The target was a DUF1697 domain-containing protein from Eubacteriales.

Target sequence: MPKYAAFFRGLNVGGKNIVKMADLETLFSSLGFQEVKTYIQSGNVVFSSQQDEIALAAPITSAFETRFGFQSAVILRSDTELSDIIHSLPFSAAEIEIAEKETPDVEHLYVYLSDAALDREQVTRICADYDGKDTIYAANREIYLLCRQSVRNSKLAARLAKLPQALTARNLRTLEKISGML

Starting minibinder sequence: MKVEEIFKNPDDFEDTDEFLSELKQEVKGSSEMLNIFKDFKRRFEEGEDAEKAYSELYEALKKAQ

Co-folded model of the target and the binder:
Amino acid sequence: MPKYAAFFRGLNVGGKNIVKMADLETLFSSLGFQEVKTYIQSGNVVFSSQQDEIALAAPITSAFETRFGFQSAVILRSDTELSDIIHSLPFSAAEIEIAEKETPDVEHLYVYLSDAALDREQVTRICADYDGKDTIYAANREIYLLCRQSVRNSKLAARLAKLPQALTARNLRTLEKISGML
Amino acid sequence: MKVEEIFKNPDDFEDTDEFLSELKQEVKGSSEMLNIFKDFKRRFEEGEDAEKAYSELYEALKKAQ
């Protein structure tokens, strides 16, 4: 049976968009999905279903809004897709080590997930005059970001937030944990 | 001080991981505040009501400043 990770945007941020993870698990089980588990409060759900990604996305997004009263479009990745994301980082080990040594105790690696193909030319344009040390790479449905400091202070991250296409960001450590649950 | 500003601007963050990572950076220089944060994170991950947990976290951090 195909295995998926579902990623929601904007859950439980501060005091906004409060969702109990047990309720999210119940929602997914009520949709007929099997082996449902959540990981941390940001809304990461692993599950099994015979349906493909296209068939899954709209029913999940609709059921979520009905149950919780706000919109959060779901991003889905199969177990194979998530494994490929984690093992195909477009950064050298040396670059990553430099970031970790410069600013210890923060996350440096982020993946911005899309449900559709990215306009890679638009990503290039919005980053064209960037003069800092953070590194970015746009793939088909993912943008990889290596930060030299906290992502909150990343000018590239701020520019990605201006893209018209909605993106759902996760740090690599979270993606690795979720991949291990599949 | 950034704790109040972080809580006042939840829309500045893509998700909970980003929010909590930034908050941890603001509190890690104080043993008292870091312990408050760690206790919150444990209870939060154990499924405590998120609204209550956040309110208690904010009040405890403000007191500890």

Nothing was measured in a lab: every structure and every effect described here was a computational prediction.

A first look at T16S with S21E suggested a gain in predicted binding. In the binder's second helix, T16 had hydrogen-bonded to the backbone of target L11 and N12, whereas S16 rested against N12 and bonded to the backbone of target S42. Losing the methyl group may have let the hydroxyl settle differently. Binder S21 had no steady contact and E21 only grazed target D105, but neither edit was tested alone. Both were carried forward.

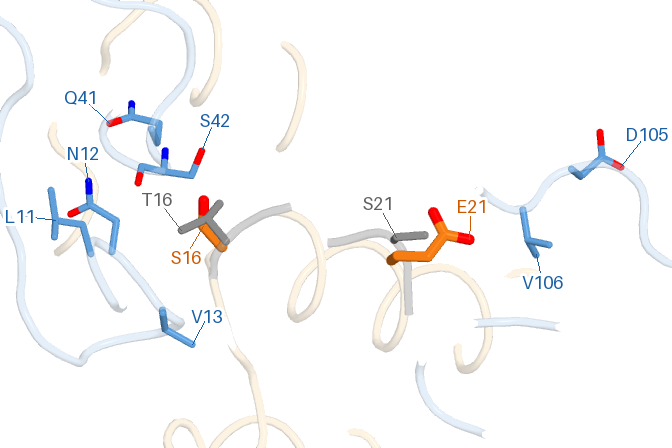
T16S and S21E near target L11, N12, Q41, S42 and D105, with old side chains in gray, new ones in orange and target residues in blue. Each close-up shows one of several predicted models, with close polar atoms joined by dashes; the text follows the consensus of the predictions, so the two can differ.

With D49E in place, binding was expected to stay level with the running best. Binder D49, in a loop, had hardly reached target K20, while the longer glutamate lay against it and formed a salt bridge. An ion pair between flexible side chains may have gained little over their contact with water. The edit was not kept.

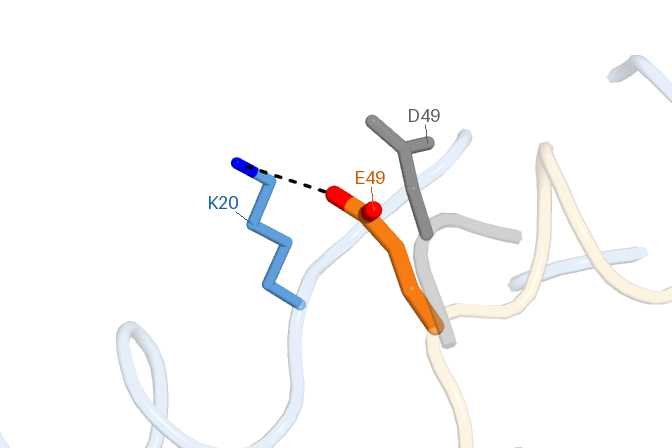
D49E beside target K20.

The predicted binding change for G47T with Y54R was a large decrease. Binder G47, in a loop, had only brushed target Q41, but Y54 in the fourth helix had covered target N12 and G14 and hydrogen-bonded to the N12 backbone. The mutant could not be placed reliably on the target. Either losing the aromatic ring or restricting a glycine loop could have been responsible, and both edits were dropped.

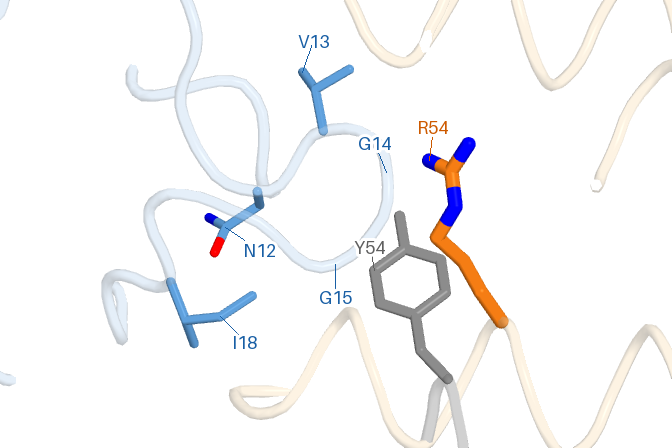
Y54R with target N12, V13, G14, G15 and I18.

On a quick pass, E14D with Q25L seemed to help predicted binding. In the running best, binder loop residue E14 had made only a backbone-to-backbone hydrogen bond with target G10. D14 kept it, packed against target R9 and A169, formed a salt bridge with R9 and bonded to the A169 backbone. In the second helix, L25 settled onto target D105 and V106, which Q25 had merely skimmed. Binder D15 also gained contact with target R170, and binder S16 gained hydrogen bonds to target S42, suggesting that the shorter acid seated the whole loop better. Both edits joined the running best.

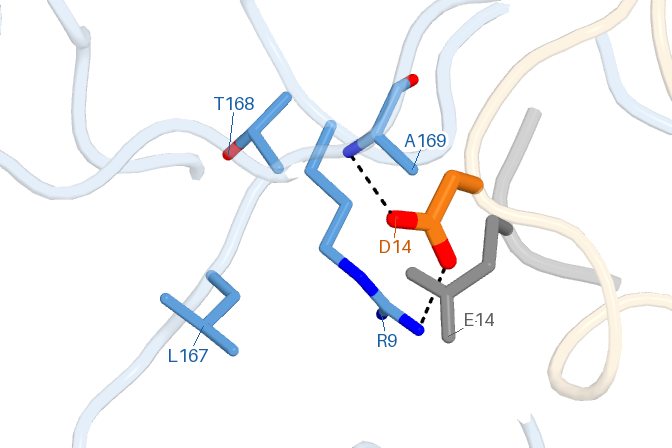
E14D among target R9, L167, T168 and A169.

Once I6L was introduced, binding was expected to increase relative to the running best. Binder I6, in the first helix, had no steady target contact, while L6 packed against target R152. Moving the branch point outward may have helped the side chain meet the arginine's hydrocarbon stem. A salt bridge between binder K28 and target D105 was lost, but the edit was kept.

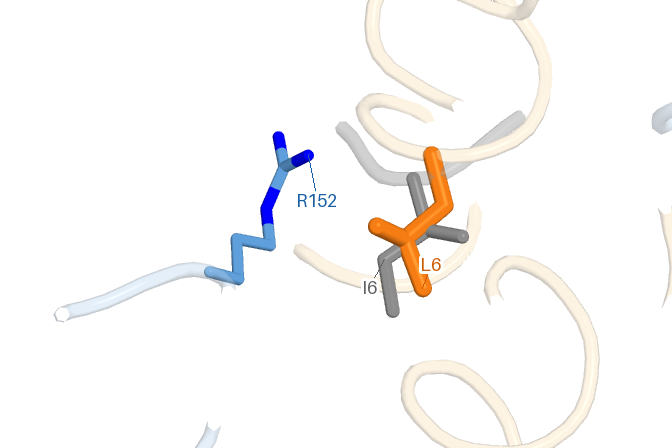
I6L beside target R152.

For the reversal D14E, the computed change in binding was a large decrease. The contacts did not readily explain this, since glutamate retained the loop's interactions with target R9, G10 and A169. Binder S16 lost its backbone hydrogen bond to target S42, while binder E21 gained contacts with target E107, Y110 and N171. The extra methylene may have preserved the local bonds only by shifting the neighbouring helix. This single edit did isolate a preference for aspartate, and D14 stayed.

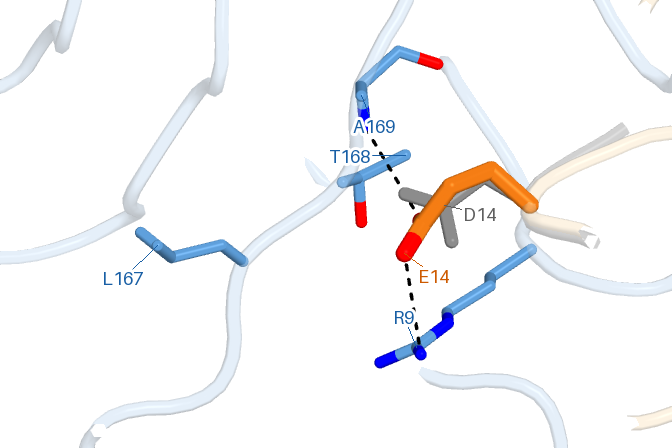
D14E among target R9, L167, T168 and A169.

A quick check of D17E with E22Y pointed to stronger predicted binding. Both positions lay in the binder's second helix. D17 had touched target I40, hydrogen-bonded with S42 and N171, and formed a salt bridge with R173. E17 kept the I40 and N171 contacts and exchanged the others for a hydrogen bond to target T174. Y22 lost the bond that E22 had made to target S150 but still lay against target R152, whose flat, charged end may have suited an aromatic ring.

Elsewhere, binder E21 gained contacts with target V106 and the E107 backbone, and binder K24 bonded to the backbone of target D105. Binder L6 left target R152, and binder S16 lost its packing against target N12 and its backbone bond to S42. With so much rearranged, neither edit could be credited alone, and both were carried forward.

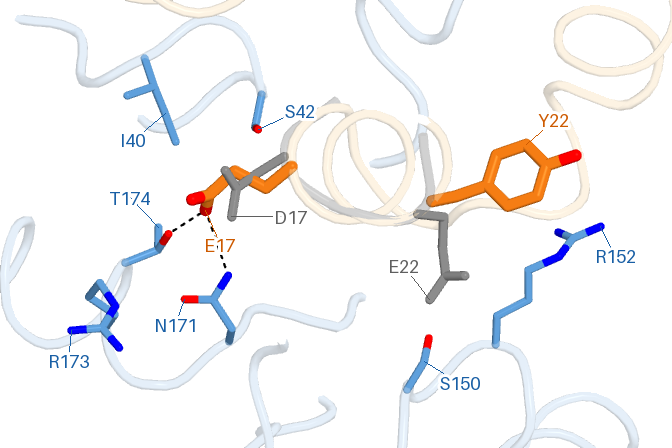
D17E and E22Y with target I40, S42, S150, R152, N171, R173 and T174.

With D11Y and D49Y together, binding was expected to fall far below that of the running best. Binder D11 had formed a salt bridge with target K16, whereas Y11 spread over target V13, G14 and K16 without that charge pairing. Y49 leaned on target K20, which D49 had scarcely reached. The mutant removed acids from two binder loops facing lysines, so lost charge complementarity was a plausible cause. Neither edit was kept.

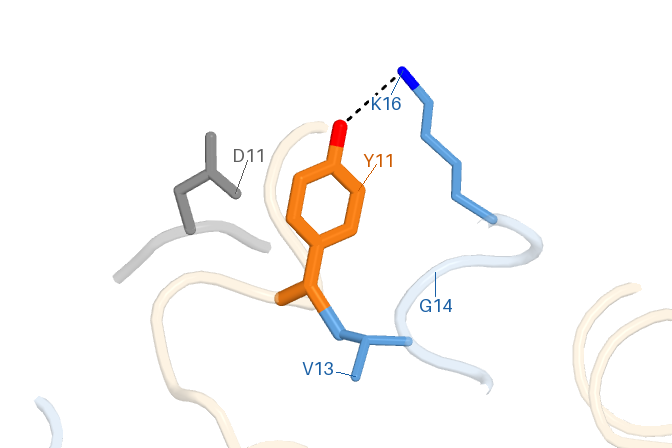
D11Y near target V13, G14 and K16, with the old binder laid onto the new pose.

The modelled effect of D14N with Y22E was a large decrease in binding. Binder N14 still touched target A169 but lost the salt bridge to target R9 and the backbone bond to G10. Binder E22 regained its hydrogen bond to target S150 and added a salt bridge to R152, while binder S16 and E17 lost hydrogen bonds to target S42, N171 and T174. Since asparagine nearly matches aspartate in size, the result hinted that position 14 needed charge, although removing the tyrosine could also have contributed. Both edits were discarded.

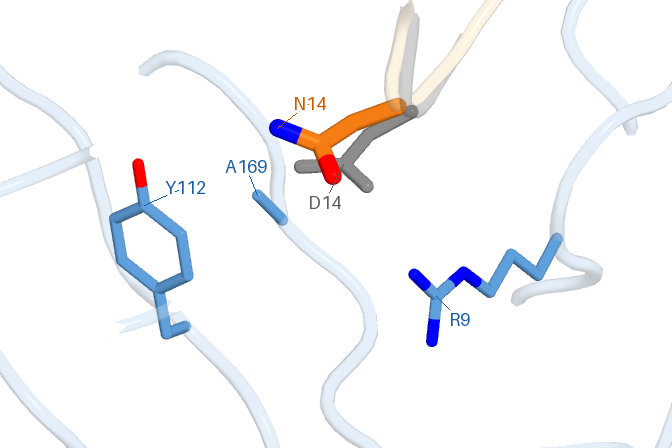
D14N with target R9, Y112 and A169.

On a quick pass, F19H with F44P seemed to hurt predicted binding severely. Binder F19, in the second helix, had covered target V13 and G14, and F44, in the third, had met target Q41 through packing and a backbone hydrogen bond. No dependable bound arrangement emerged for the mutant. Histidine put a polar ring on a nonpolar contact, and proline tends to disrupt helices, so either could have done the damage. The running best was unchanged.

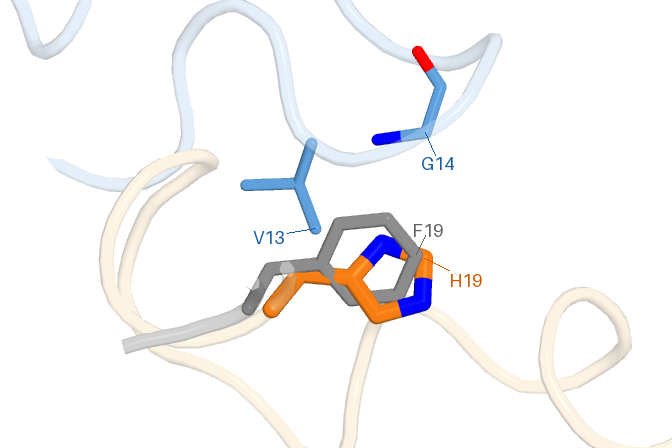
F19H near target V13 and G14, with the mutant laid onto the earlier design's pose.

Once E17L was made, binding was expected to match the running best. Leucine kept this second-helix position against target I40 but gave up the hydrogen bonds to target N171 and T174. Binder D15 exchanged packing for a hydrogen bond at target S42, and binder F44 gained contact with target N12. Either the glutamate's bonds were worth little or these adjustments offset their loss. E17 was retained.

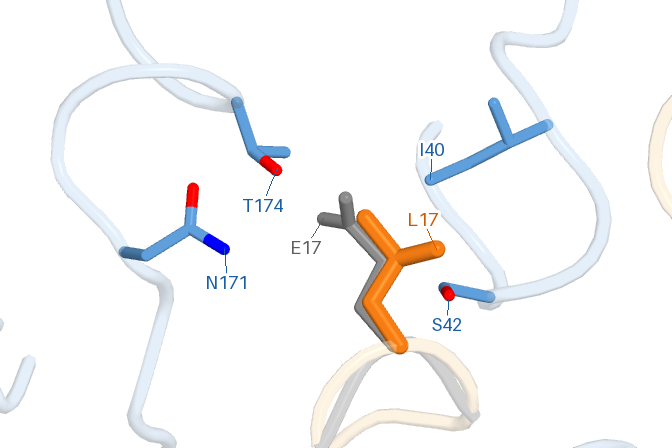
E17L among target I40, S42, N171 and T174.

For L25V, the predicted binding change was essentially none. Binder L25, in the second helix, had rested on target V106, and the shorter valine only just reached it. Close packing there therefore appeared dispensable. The running best kept L25.

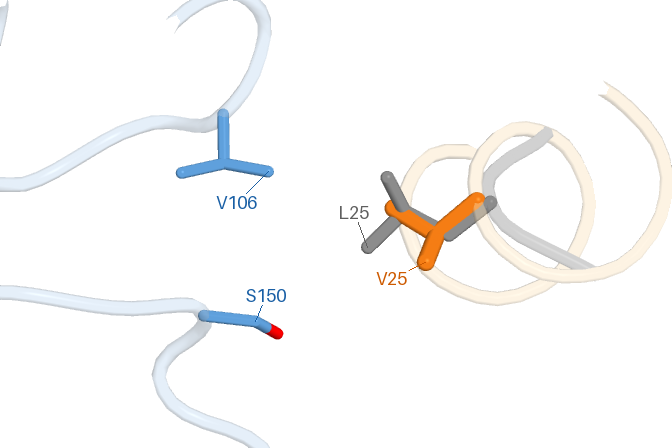
L25V near target V106 and S150.

A first look at F13L with F44Y indicated much weaker predicted binding. Binder loop residue F13 had contacted both target V13 and R152, while binder F44 had sat against target Q41. The mutant's position on the target was too uncertain to read new contacts. Leucine may have been too small to span the same residues, or the added hydroxyl may have fitted poorly near Q41. Both edits were dropped.

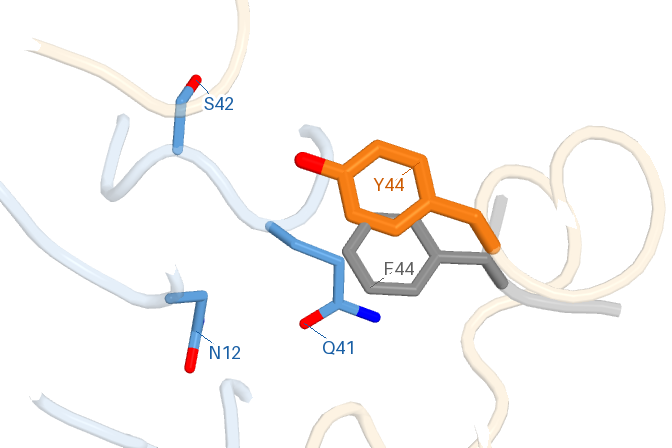
F44Y with target N12, Q41 and S42.

With E51G in place, binding was expected to rise above that of the running best. Binder E51, in the fourth helix, had packed against target I18, and glycine left almost no contact there. Binder D11 gained a backbone hydrogen bond to target R9 and binder S16 recovered its backbone bond to target S42, while binder E17 lost its bonds to target N171 and T174. Removing a charged side chain from beside a hydrophobic one may have allowed better seating elsewhere. The edit was carried forward.

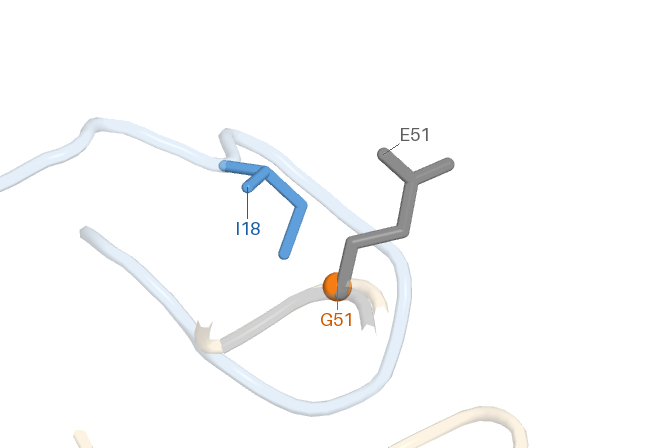
E51G beside target I18.

The computed binding change for E17Y with F44Q was a large decrease. Binder E17 had by then touched only target I40, and Y17 added packing against target E107 and N171 and hydrogen bonds with S42 and E107. Binder Q44, however, lost the backbone bond and nearly all the packing that F44 had made with target Q41. Binder D11 lost its bond to target R9 and its packing against K16, and binder E18 moved from target V151 to Y110. The tyrosine may have displaced the binder, or the missing phenylalanine may have loosened it. Neither edit was kept.

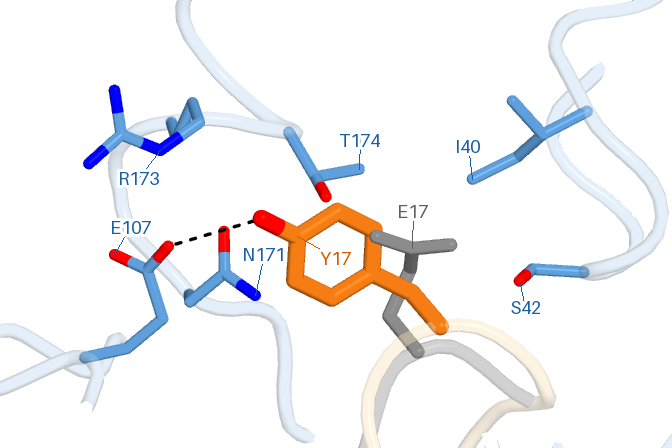
E17Y among target I40, S42, E107, N171, R173 and T174.

A quick check of D11E suggested no effect on predicted binding. The longer loop residue kept the backbone hydrogen bond to target R9 but lost both the packing and the salt bridge with target K16. That particular ion pair thus appeared unnecessary, though a negative charge nearby might still have mattered. D11 stayed.

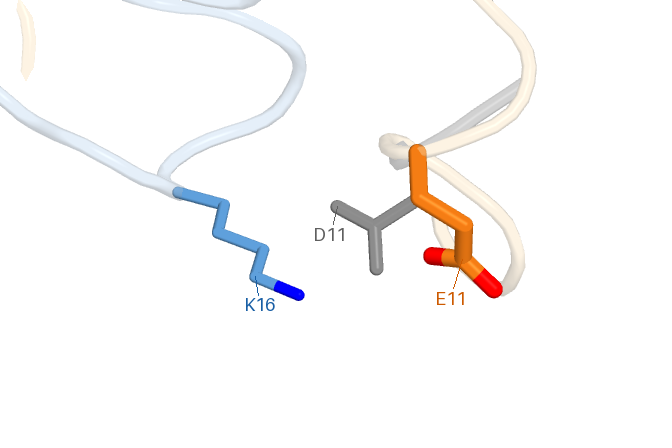
D11E beside target K16.

Once F7M and F44W were combined, binding was expected to decrease sharply relative to the running best. Binder F7, in the first helix, had lain against target G14, and methionine made no lasting contact. Binder W44 touched target N12 and Q41 but lacked the backbone bond to Q41. Binder E17 gained contacts with target R170 and N171, while binder D11 lost contacts with target R9 and K16, and binder F13 left target V13. A missing ring at one position or an oversized ring at the other could have shifted the interface. Both edits were discarded.

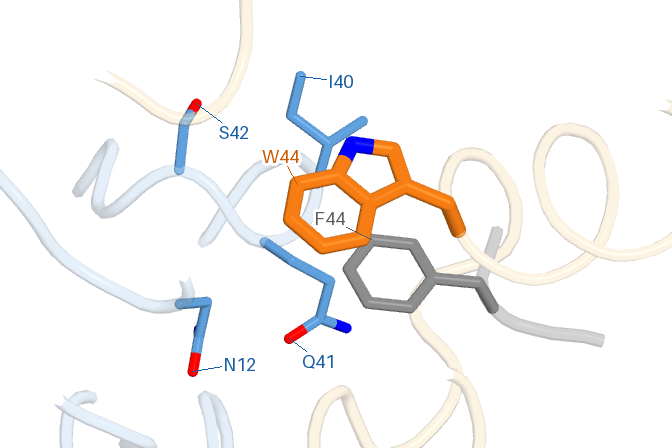
F44W with target N12, I40, Q41 and S42.

For F13Y, the predicted binding change was a decrease. The binder's loop residue still touched target V13 but no longer met target R152, which instead formed a backbone hydrogen bond with binder Y22 and a salt bridge with binder E26. Y22 also replaced binder E18 against target V151. Binder D14 lost its packing against target R9, and binder K24 lost its bond to target D105. The added hydroxyl apparently forced a less favorable arrangement, and F13 was retained.

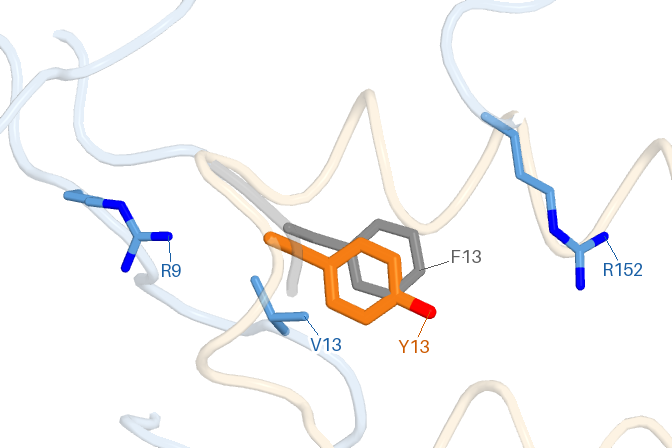
F13Y with target R9, V13 and R152.

The best design overall was the one reached with E51G, which carried I6L, E14D, T16S, D17E, S21E, E22Y, Q25L and E51G. Its predicted binding was far better than that of the starting design, and its interface was modelled with confidence.

Final sequence: MKVEELFKNPDDFDDSEEFLEYLKLEVKGSSEMLNIFKDFKRRFEEGEDAGKAYSELYEALKKAQ

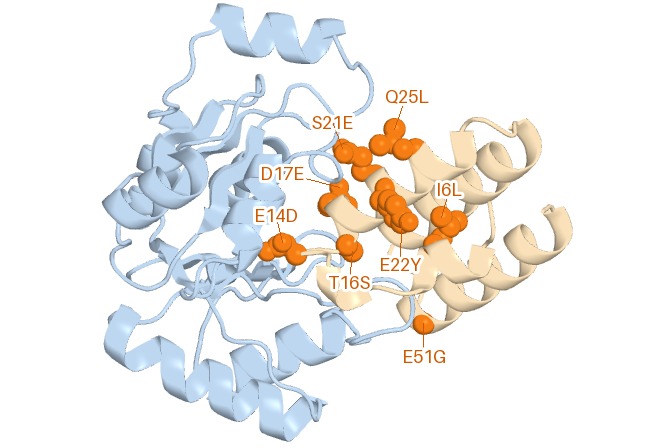
The whole final complex, with the target in pale blue, the binder in pale orange and side chains that differ from the start as orange spheres.

The predictions favored a binder with a closely fitted acidic loop. The clearest requirement was aspartate at binder position 14, facing target R9, G10 and A169, where even glutamate was much worse. Next to it, binder D15 paired with target R170 and the small hydroxyl residue S16 bonded with target Q41 and S42, though neither was tested alone.

They also favored keeping the aromatic residues around target N12, V13 and G14, namely binder F7, F13, F19 and Y54, along with binder F44 against target Q41. Only F13 was probed by a single edit, and it did better than tyrosine. Every mutant that replaced F44 did far worse, but each carried a second edit. Among single edits, leucine was preferred at binder position 6, and glycine over glutamate at position 51, beside target I18. Binder Y22 against target R152 belonged to a favorable pair of edits.

There was more latitude at binder position 17, which accepted leucine against target I40, at position 25, which accepted valine, and at positions 11 and 49, which took either acid. The predictions argued against lengthening or neutralizing D14, disturbing the aromatic residues, or replacing both lysine-facing acids with tyrosine. New salt bridges and extra contacts were poor guides by themselves, since several mutants gained them while predicted binding stayed level or fell.